Researcher: The target is an RNA-binding protein from Caldimicrobium, or possibly one domain of it, and the binder is an antibody Fv.

Target: MCQAKIWVRVKGEEREVARDITQLEVKGDSLLLKTFFEAPKEIKGRIKEIDFLKGKVIIEADEFPQ

Starting design: VH: QVQLVQSGAEVKKPGSSVKVSCKASGGTISNYAISWVRQAPGQGLEWMGWILLIFNITNYAQKFQGRVIITADESSNTAYMELNSLKSEDTAVYYCAKEMGFSDGKSFTPGEGGLDIWGQGTMVTVSS VL: DIVLTQTPLSLPVSLGDQASISCRSSQSLLDSDGNTPLHWYLQKPGQSPKLLIYKASNRASGVPDRFSGSGSGTDFTLKISRVEAEDLGVYFCSQAIPNQPPTFGAGTKLELK

Folding the sequences together gives this model.
Amino acid sequence: MCQAKIWVRVKGEEREVARDITQLEVKGDSLLLKTFFEAPKEIKGRIKEIDFLKGKVIIEADEFPQ
Amino acid sequence: QVQLVQSGAEVKKPGSSVKVSCKASGGTISNYAISWVRQAPGQGLEWMGWILLIFNITNYAQKFQGRVIITADESSNTAYMELNSLKSEDTAVYYCAKEMGFSDGKSFTPGEGGLDIWGQGTMVTVSS
Amino acid sequence: DIVLTQTPLSLPVSLGDQASISCRSSQSLLDSDGNTPLHWYLQKPGQSPKLLIYKASNRASGVPDRFSGSGSGTDFTLKISRVEAEDLGVYFCSQAIPNQPPTFGAGTKLELK
Repeated sequence: MCQAKIWVRVKGEEREVARDITQLEVKGDSLLLKTFFEAPKEIKGRIKEIDFLKGKVIIEADEFPQ
Repeated sequence: QVQLVQSGAEVKKPGSSVKVSCKASGGTISNYAISWVRQAPGQGLEWMGWILLIFNITNYAQKFQGRVIITADESSNTAYMELNSLKSEDTAVYYCAKEMGFSDGKSFTPGEGGLDIWGQGTMVTVSS
Repeated sequence: DIVLTQTPLSLPVSLGDQASISCRSSQSLLDSDGNTPLHWYLQKPGQSPKLLIYKASNRASGVPDRFSGSGSGTDFTLKISRVEAEDLGVYFCSQAIPNQPPTFGAGTKLELK
């Protein structure tokens, strides 16, 4: 099982918002991200693309998470 | 050539749980998005959720959120769907199916390619 | 949720006929990338579904060229140029727009007259 890097895309601009994710759960229009040592993080958006070579998950959203 | 073989039929009482297995051959299950779809007798198809094990990504239909757990085990090359708090309306044939691979072999967009390989189905009957 | 309405629900044919099945979506299936994740499946009696057409018009591997899919936006059609006995069964359309739960049409039963 490979750890993924999470990127968010808003109107064509991409930013990495998390890495070393142990689990990603899609919950309707939100995603719940889990890491080893931090509380779960929720991001509004949808999975647009998963790049297997780079281990990169691109989430398309209306705004970047804080 | 990928094949998906599911566990056998089950008869369950209301309030119990069922766990259906889906073993892959001819491919590595962790590299596939495996969906679970059910079909009640005489009815259409209903998507329940999917898993992509390589990145531990799960996606559950809102209707089943809190009742369904989809997992997979790389060492046995098997995916699982567990449905809890069974009701008579959960009587259905449960299918696992893999999403078609990505167009360039390097990336995946959920839903883009349809479900190209299906298991044979597992009948789950829930009755008092 | 996106509702897919198939017509007809039952389609009696003779072998060799052309058959045409409609799938209408409650909203456009054109996604933000210009893709249309509208898929067609055949379920023969006692069998699991089999993918025929993906992304509205692309034949899946091993599907004969007598099957064709067309349409865009909300209106989609599956055509069979010459029905063979192995084509009998129930045809489902399905949509998988990324920010929506996937849904299926109710099915069209292709059967002999």

Where is the site?

Modeller: It centres on two target strand segments, T22 to K27 and R46 to D51, with nearby loop residues including C2, A4, F52 and L53. Numbering runs sequentially along each chain, without an antibody scheme. Every structure and binding effect here is computed, and none is measured. Each candidate is compared with the template, the best design so far.

Researcher: How does light-chain D31N compare with the starting template?

Modeller: It is predicted to underperform. Neither side chain holds a steady target contact from this CDR-L1 position, but light-chain D33 loses its salt bridge to target K48. Heavy-chain P110 also replaces L52 against target I50. The aspartate may help indirectly, keeping the loop acidic beside a basic patch.

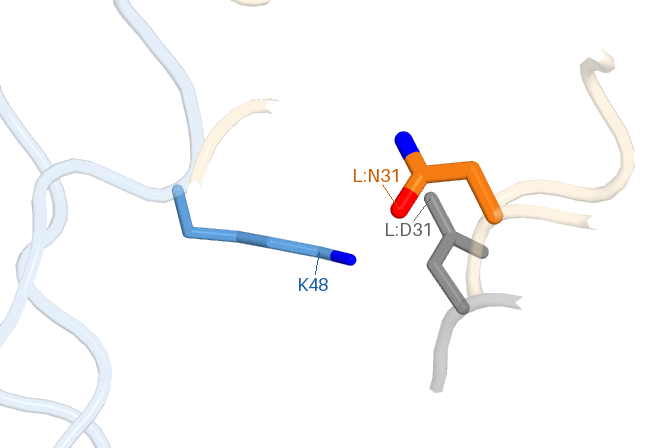
Light-chain D31N near target K48, with the old side chain gray, the new one orange and target residues blue. Here and below, any dashes link polar atoms that lie close in one sampled model; the text counts only contacts that most of the models share.

Researcher: If we make heavy-chain I54L, do we lose predicted affinity?

Modeller: No, it stays about the same, and so we keep the template. Both isomers rest against target C2 from CDR-H2 and form a backbone hydrogen bond with it, so the branching seems to matter little here.

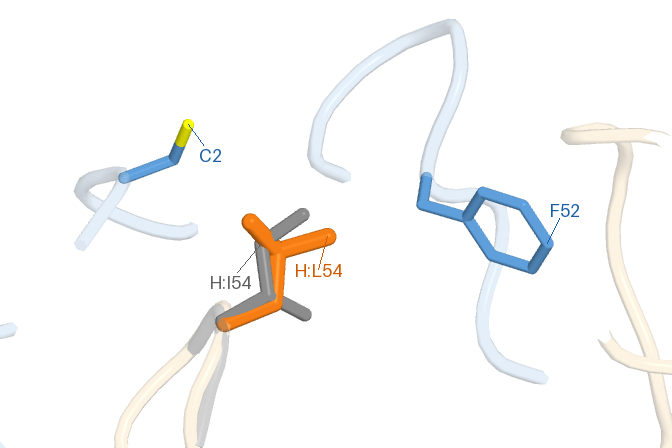
Heavy-chain I54L with target C2 and F52.

Researcher: Tell me what heavy-chain I57Y does to predicted affinity.

Modeller: It lowers it sharply. The CDR-H2 isoleucine lies against target L24, while the tyrosine candidate has no reliable pose. This hydrophobic spot may demand a particular shape, though the new contacts are unknown.

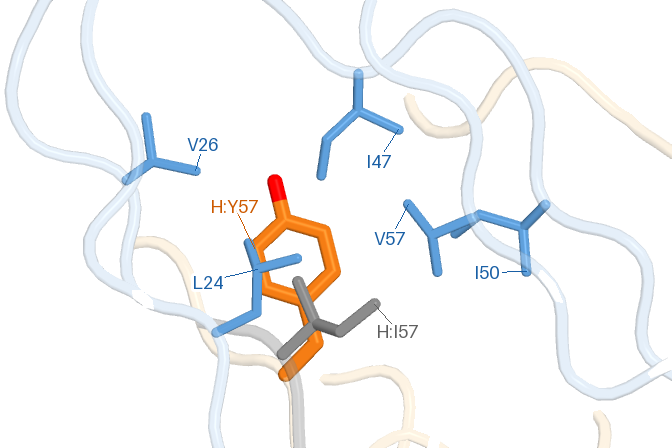
Heavy-chain I57Y with target L24, V26, I47, I50 and V57.

Researcher: Is heavy-chain P110F predicted to strengthen or weaken binding?

Modeller: To weaken it greatly. The CDR-H3 proline sits against target I47, and with phenylalanine the complex cannot be placed with confidence. The substitution adds bulk and removes a backbone restraint, and either could be responsible.

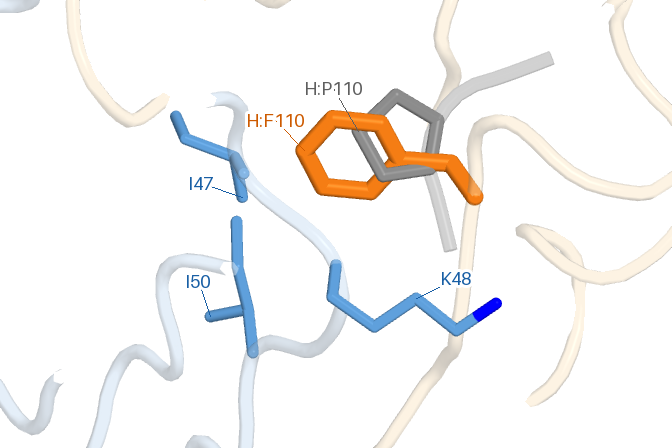
Heavy-chain P110F with target I47, K48 and I50.

Researcher: What consequence does heavy-chain F55L have?

Modeller: Modelled binding becomes weaker. The CDR-H2 ring nestles among target C2, A4, I50, F52 and G55. The leucine candidate's pose is uncertain, but a smaller, nonplanar side chain plausibly fills that space less well.

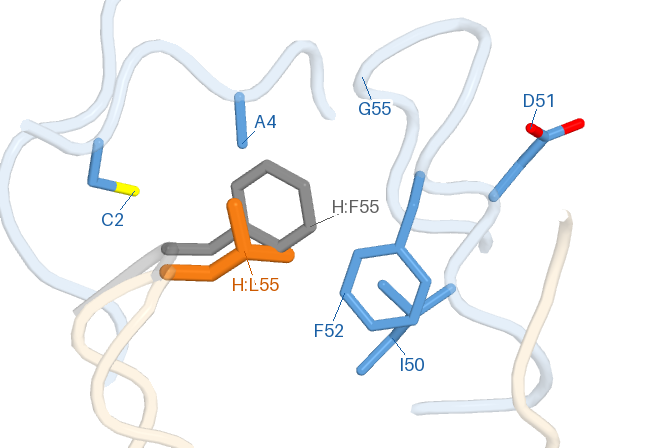
Heavy-chain F55L with target C2, A4, I50, D51, F52 and G55.

Researcher: Does heavy-chain N59V make this a weaker binder?

Modeller: Yes, weaker by prediction. Valine keeps this CDR-H2 position's contact with target V26, but heavy-chain framework residue Q65 loses its hydrogen bond to target E25. A greasier partner for V26 apparently does not make up for that.

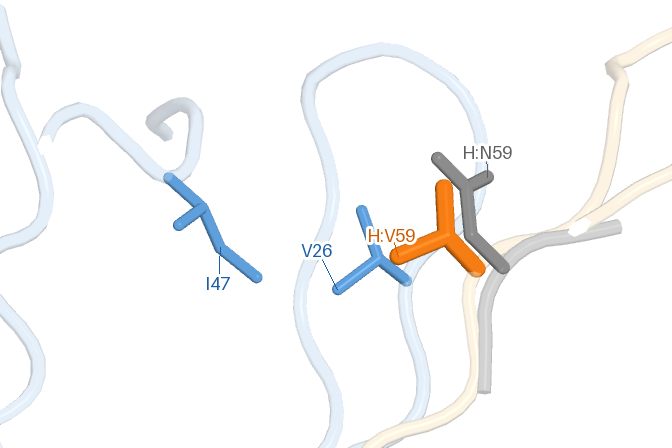
Heavy-chain N59V with target V26 and I47.

Researcher: Evaluate light-chain D31H against the template.

Modeller: It probably underperforms in modelled binding. Histidine just grazes target R46 and K48, where aspartate has no lasting contact. Like asparagine, it removes a negative charge, which suggests that the charge is useful near these basic residues.

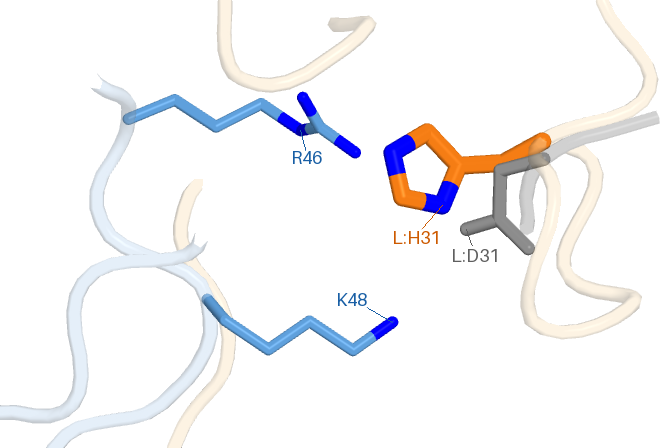
Light-chain D31H with target R46 and K48.

Researcher: If we combine heavy-chain T109N with light-chain S32R and P98T, do we lose affinity?

Modeller: Yes, predicted affinity falls steeply. In the template, heavy-chain T109 in CDR-H3 hydrogen-bonds to the backbone of target K48. Light-chain S32 in CDR-L1 hydrogen-bonds to target R46 and K48, and light-chain P98 in CDR-L3 brushes target R46 and I47. The candidate has no dependable pose. Arginine might be repelled by that patch, but no substitution can be blamed alone.

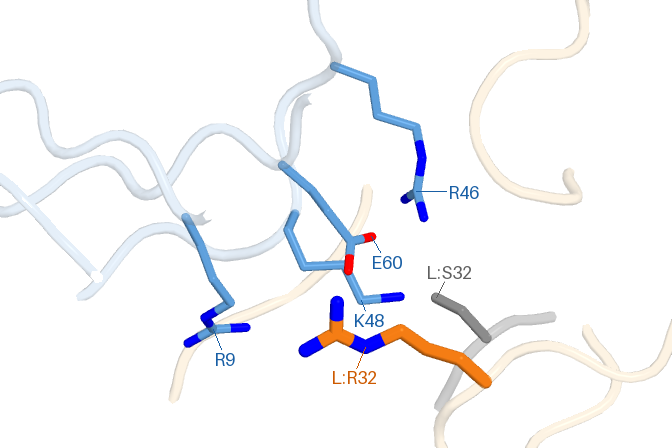
Light-chain S32R, laid onto the earlier design's pose, with target R9, R46, K48 and E60.

Researcher: What does heavy-chain N56Y do to affinity?

Modeller: It lowers it in the prediction. This CDR-H2 asparagine touches target M1 and Q23 and hydrogen-bonds to the backbone of T22. Tyrosine merely leans on T22, although the backbone bond with L24 survives and heavy-chain S107 gains contact with target D51. A small amide seems better suited to the strand's exposed backbone.

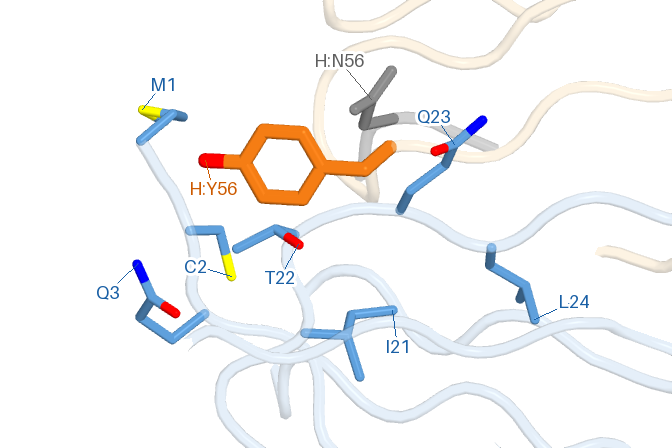
Heavy-chain N56Y with target M1 to Q3 and I21 to L24.

Researcher: Are heavy-chain I29L, I54M and F108Y together predicted to strengthen or weaken binding?

Modeller: To strengthen it, and this candidate becomes the template. Position 29 in CDR-H1 has no steady target contact either way. Flexible M54 keeps the contacts with target C2 and also reaches F52. In CDR-H3, F108 lies against target I50 and shares a backbone hydrogen bond with it, whereas Y108 only skims K48, E49 and I50. Heavy-chain P110 takes over from L52 against target I50. The added hydrophobic contact may help, but the credit cannot be divided.

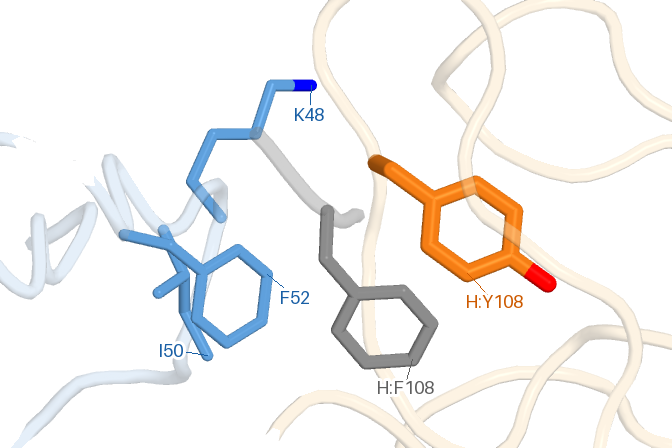
Heavy-chain F108Y with target K48, I50 and F52.

Researcher: What follows from heavy-chain T58I?

Modeller: Predicted binding becomes stronger, so it joins the template. Both residues pair their CDR-H2 backbone with target L24 and V26, and isoleucine adds contact with Q23. It retains the beta-branching that suits a strand while offering more nonpolar surface. That apparently outweighs losing heavy-chain M54's backbone bond to target C2 and heavy-chain F102's contact with target F52.

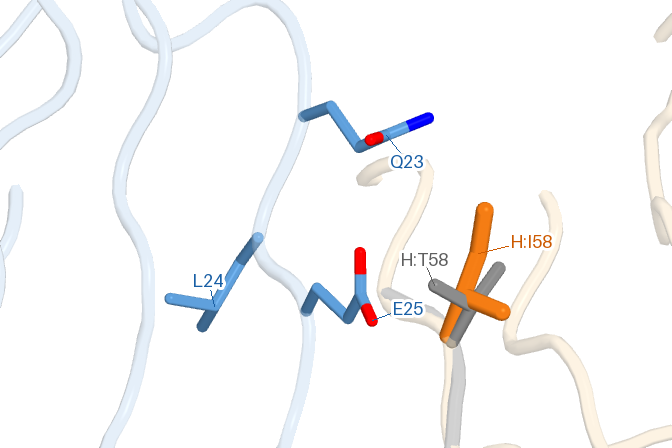
Heavy-chain T58I with target Q23, L24 and E25.

Researcher: Does heavy-chain I57L weaken the binder?

Modeller: Yes, it is predicted to be much weaker. Leucine touches target L24 and I47, just as isoleucine does in the current template, while heavy-chain F55 trades target C2 for V57. Those changes hardly explain so large a drop. Together with the tyrosine result, it suggests that isoleucine's exact shape matters.

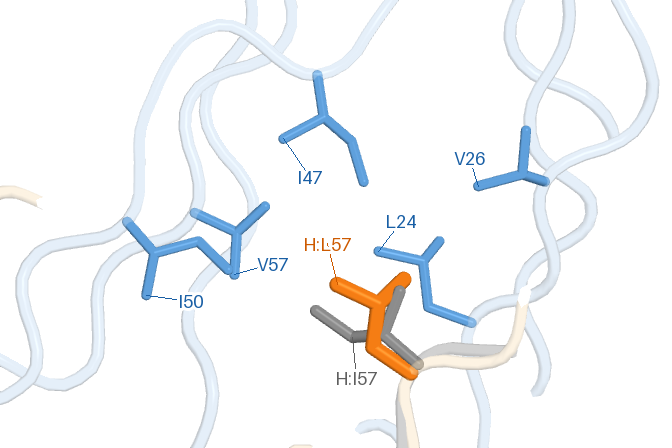
Heavy-chain I57L with target L24, V26, I47, I50 and V57.

Researcher: How does heavy-chain K106M measure up?

Modeller: It probably matches the template in computed binding, and is not carried forward. In this template the CDR-H3 lysine has no stable target contact. Methionine gains a backbone hydrogen bond with target F52 and rests against L53, yet these bring no clear benefit.

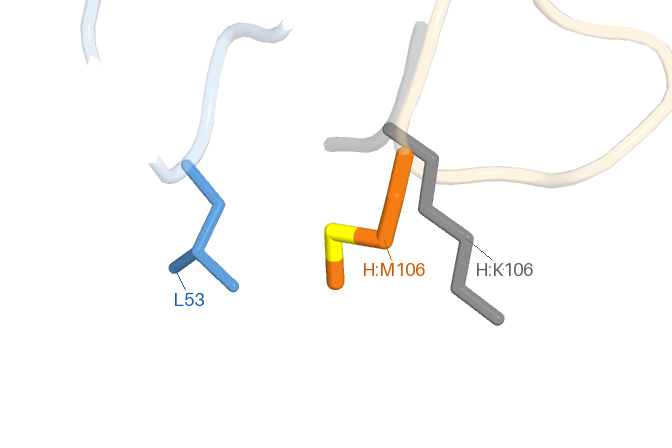
Heavy-chain K106M with target L53.

Researcher: Does heavy-chain S103Y cost us affinity?

Modeller: No, predicted affinity is essentially kept, and the template stands. Neither residue engages the target steadily from this part of CDR-H3, so the added ring presumably has nothing to grip.

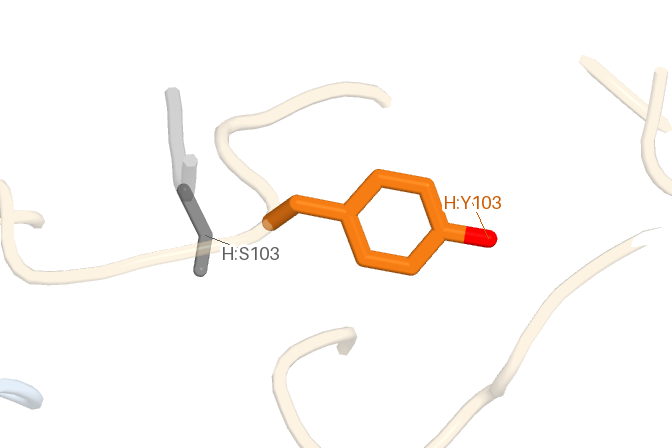
Heavy-chain S103Y, with the old binder laid onto the new pose and no target residue close enough to draw.

Researcher: Tell me what heavy-chain N31T does to affinity.

Modeller: It raises predicted affinity, and the template takes it on. Both CDR-H1 side chains touch target F52, so the contacts do not explain the gain. Threonine's methyl group may suit the aromatic ring better than an amide does.

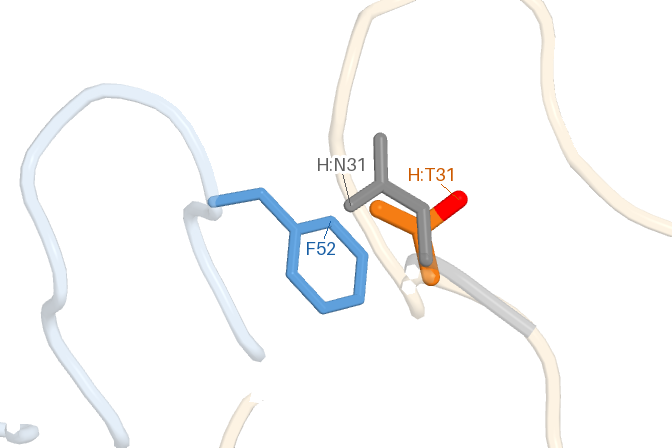
Heavy-chain N31T with target F52.

Researcher: Is heavy-chain I58R expected to strengthen or weaken binding?

Modeller: It is expected to weaken it greatly. Arginine keeps the contact with target Q23 and the backbone bonds with L24 and V26, so no lost contact accounts for this. Unlike threonine and isoleucine, it is long, charged and not beta-branched, which may suit this paired strand poorly.

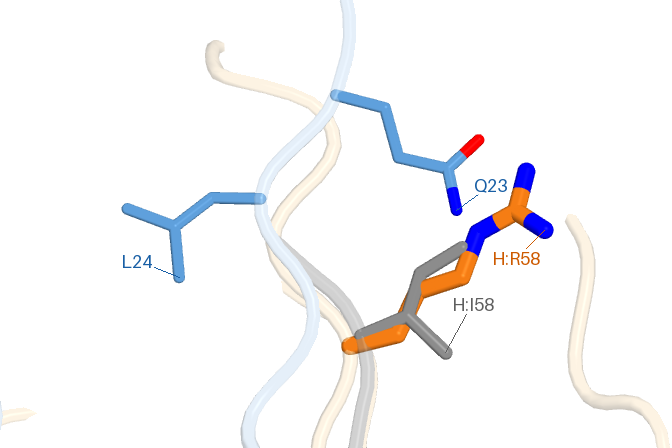
Heavy-chain I58R with target Q23 and L24.

Researcher: Which design is best overall?

Modeller: The one carrying heavy-chain I29L, N31T, I54M, T58I and F108Y, with the light chain unchanged. It is predicted to bind far better than the start, with a confidently modelled interface.

Final design: VH: QVQLVQSGAEVKKPGSSVKVSCKASGGTLSTYAISWVRQAPGQGLEWMGWILLMFNIINYAQKFQGRVIITADESSNTAYMELNSLKSEDTAVYYCAKEMGFSDGKSYTPGEGGLDIWGQGTMVTVSS VL: DIVLTQTPLSLPVSLGDQASISCRSSQSLLDSDGNTPLHWYLQKPGQSPKLLIYKASNRASGVPDRFSGSGSGTDFTLKISRVEAEDLGVYFCSQAIPNQPPTFGAGTKLELK

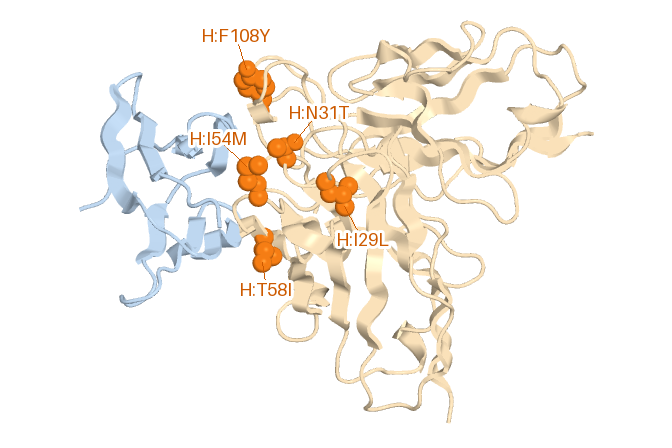
The final complex, with the target pale blue, the binder pale orange and side chains that differ from the start as orange spheres.

Researcher: What does this target want from a binder?

Modeller: The predictions favor backbone pairing along two target strands. Heavy-chain N56 and I58 pair with target L24 and V26, while heavy-chain G105, S107 and T109 pair with target F52, I50 and K48 in the final model.

They also favor closely fitted side chains on the hydrophobic surface around target L24, I47, I50 and F52. On the heavy chain, that means aromatic F55, isoleucine at 57, compact P110 and threonine at 31, with some latitude at 54. Along the first strand, heavy-chain 56 and 59 do better as asparagine, and 58 as nonpolar, beta-branched isoleucine.

Beside target R46 and K48, they favor a polar, acidic light-chain loop, with S32 hydrogen-bonding, D33 forming a salt bridge and D31 retained.

They disfavor large rings at heavy-chain 56, 57 and 110, leucine at 55 or 57, arginine at 58, and losing the charge of light-chain D31. Even a substitution that keeps its own contacts can cost much predicted affinity.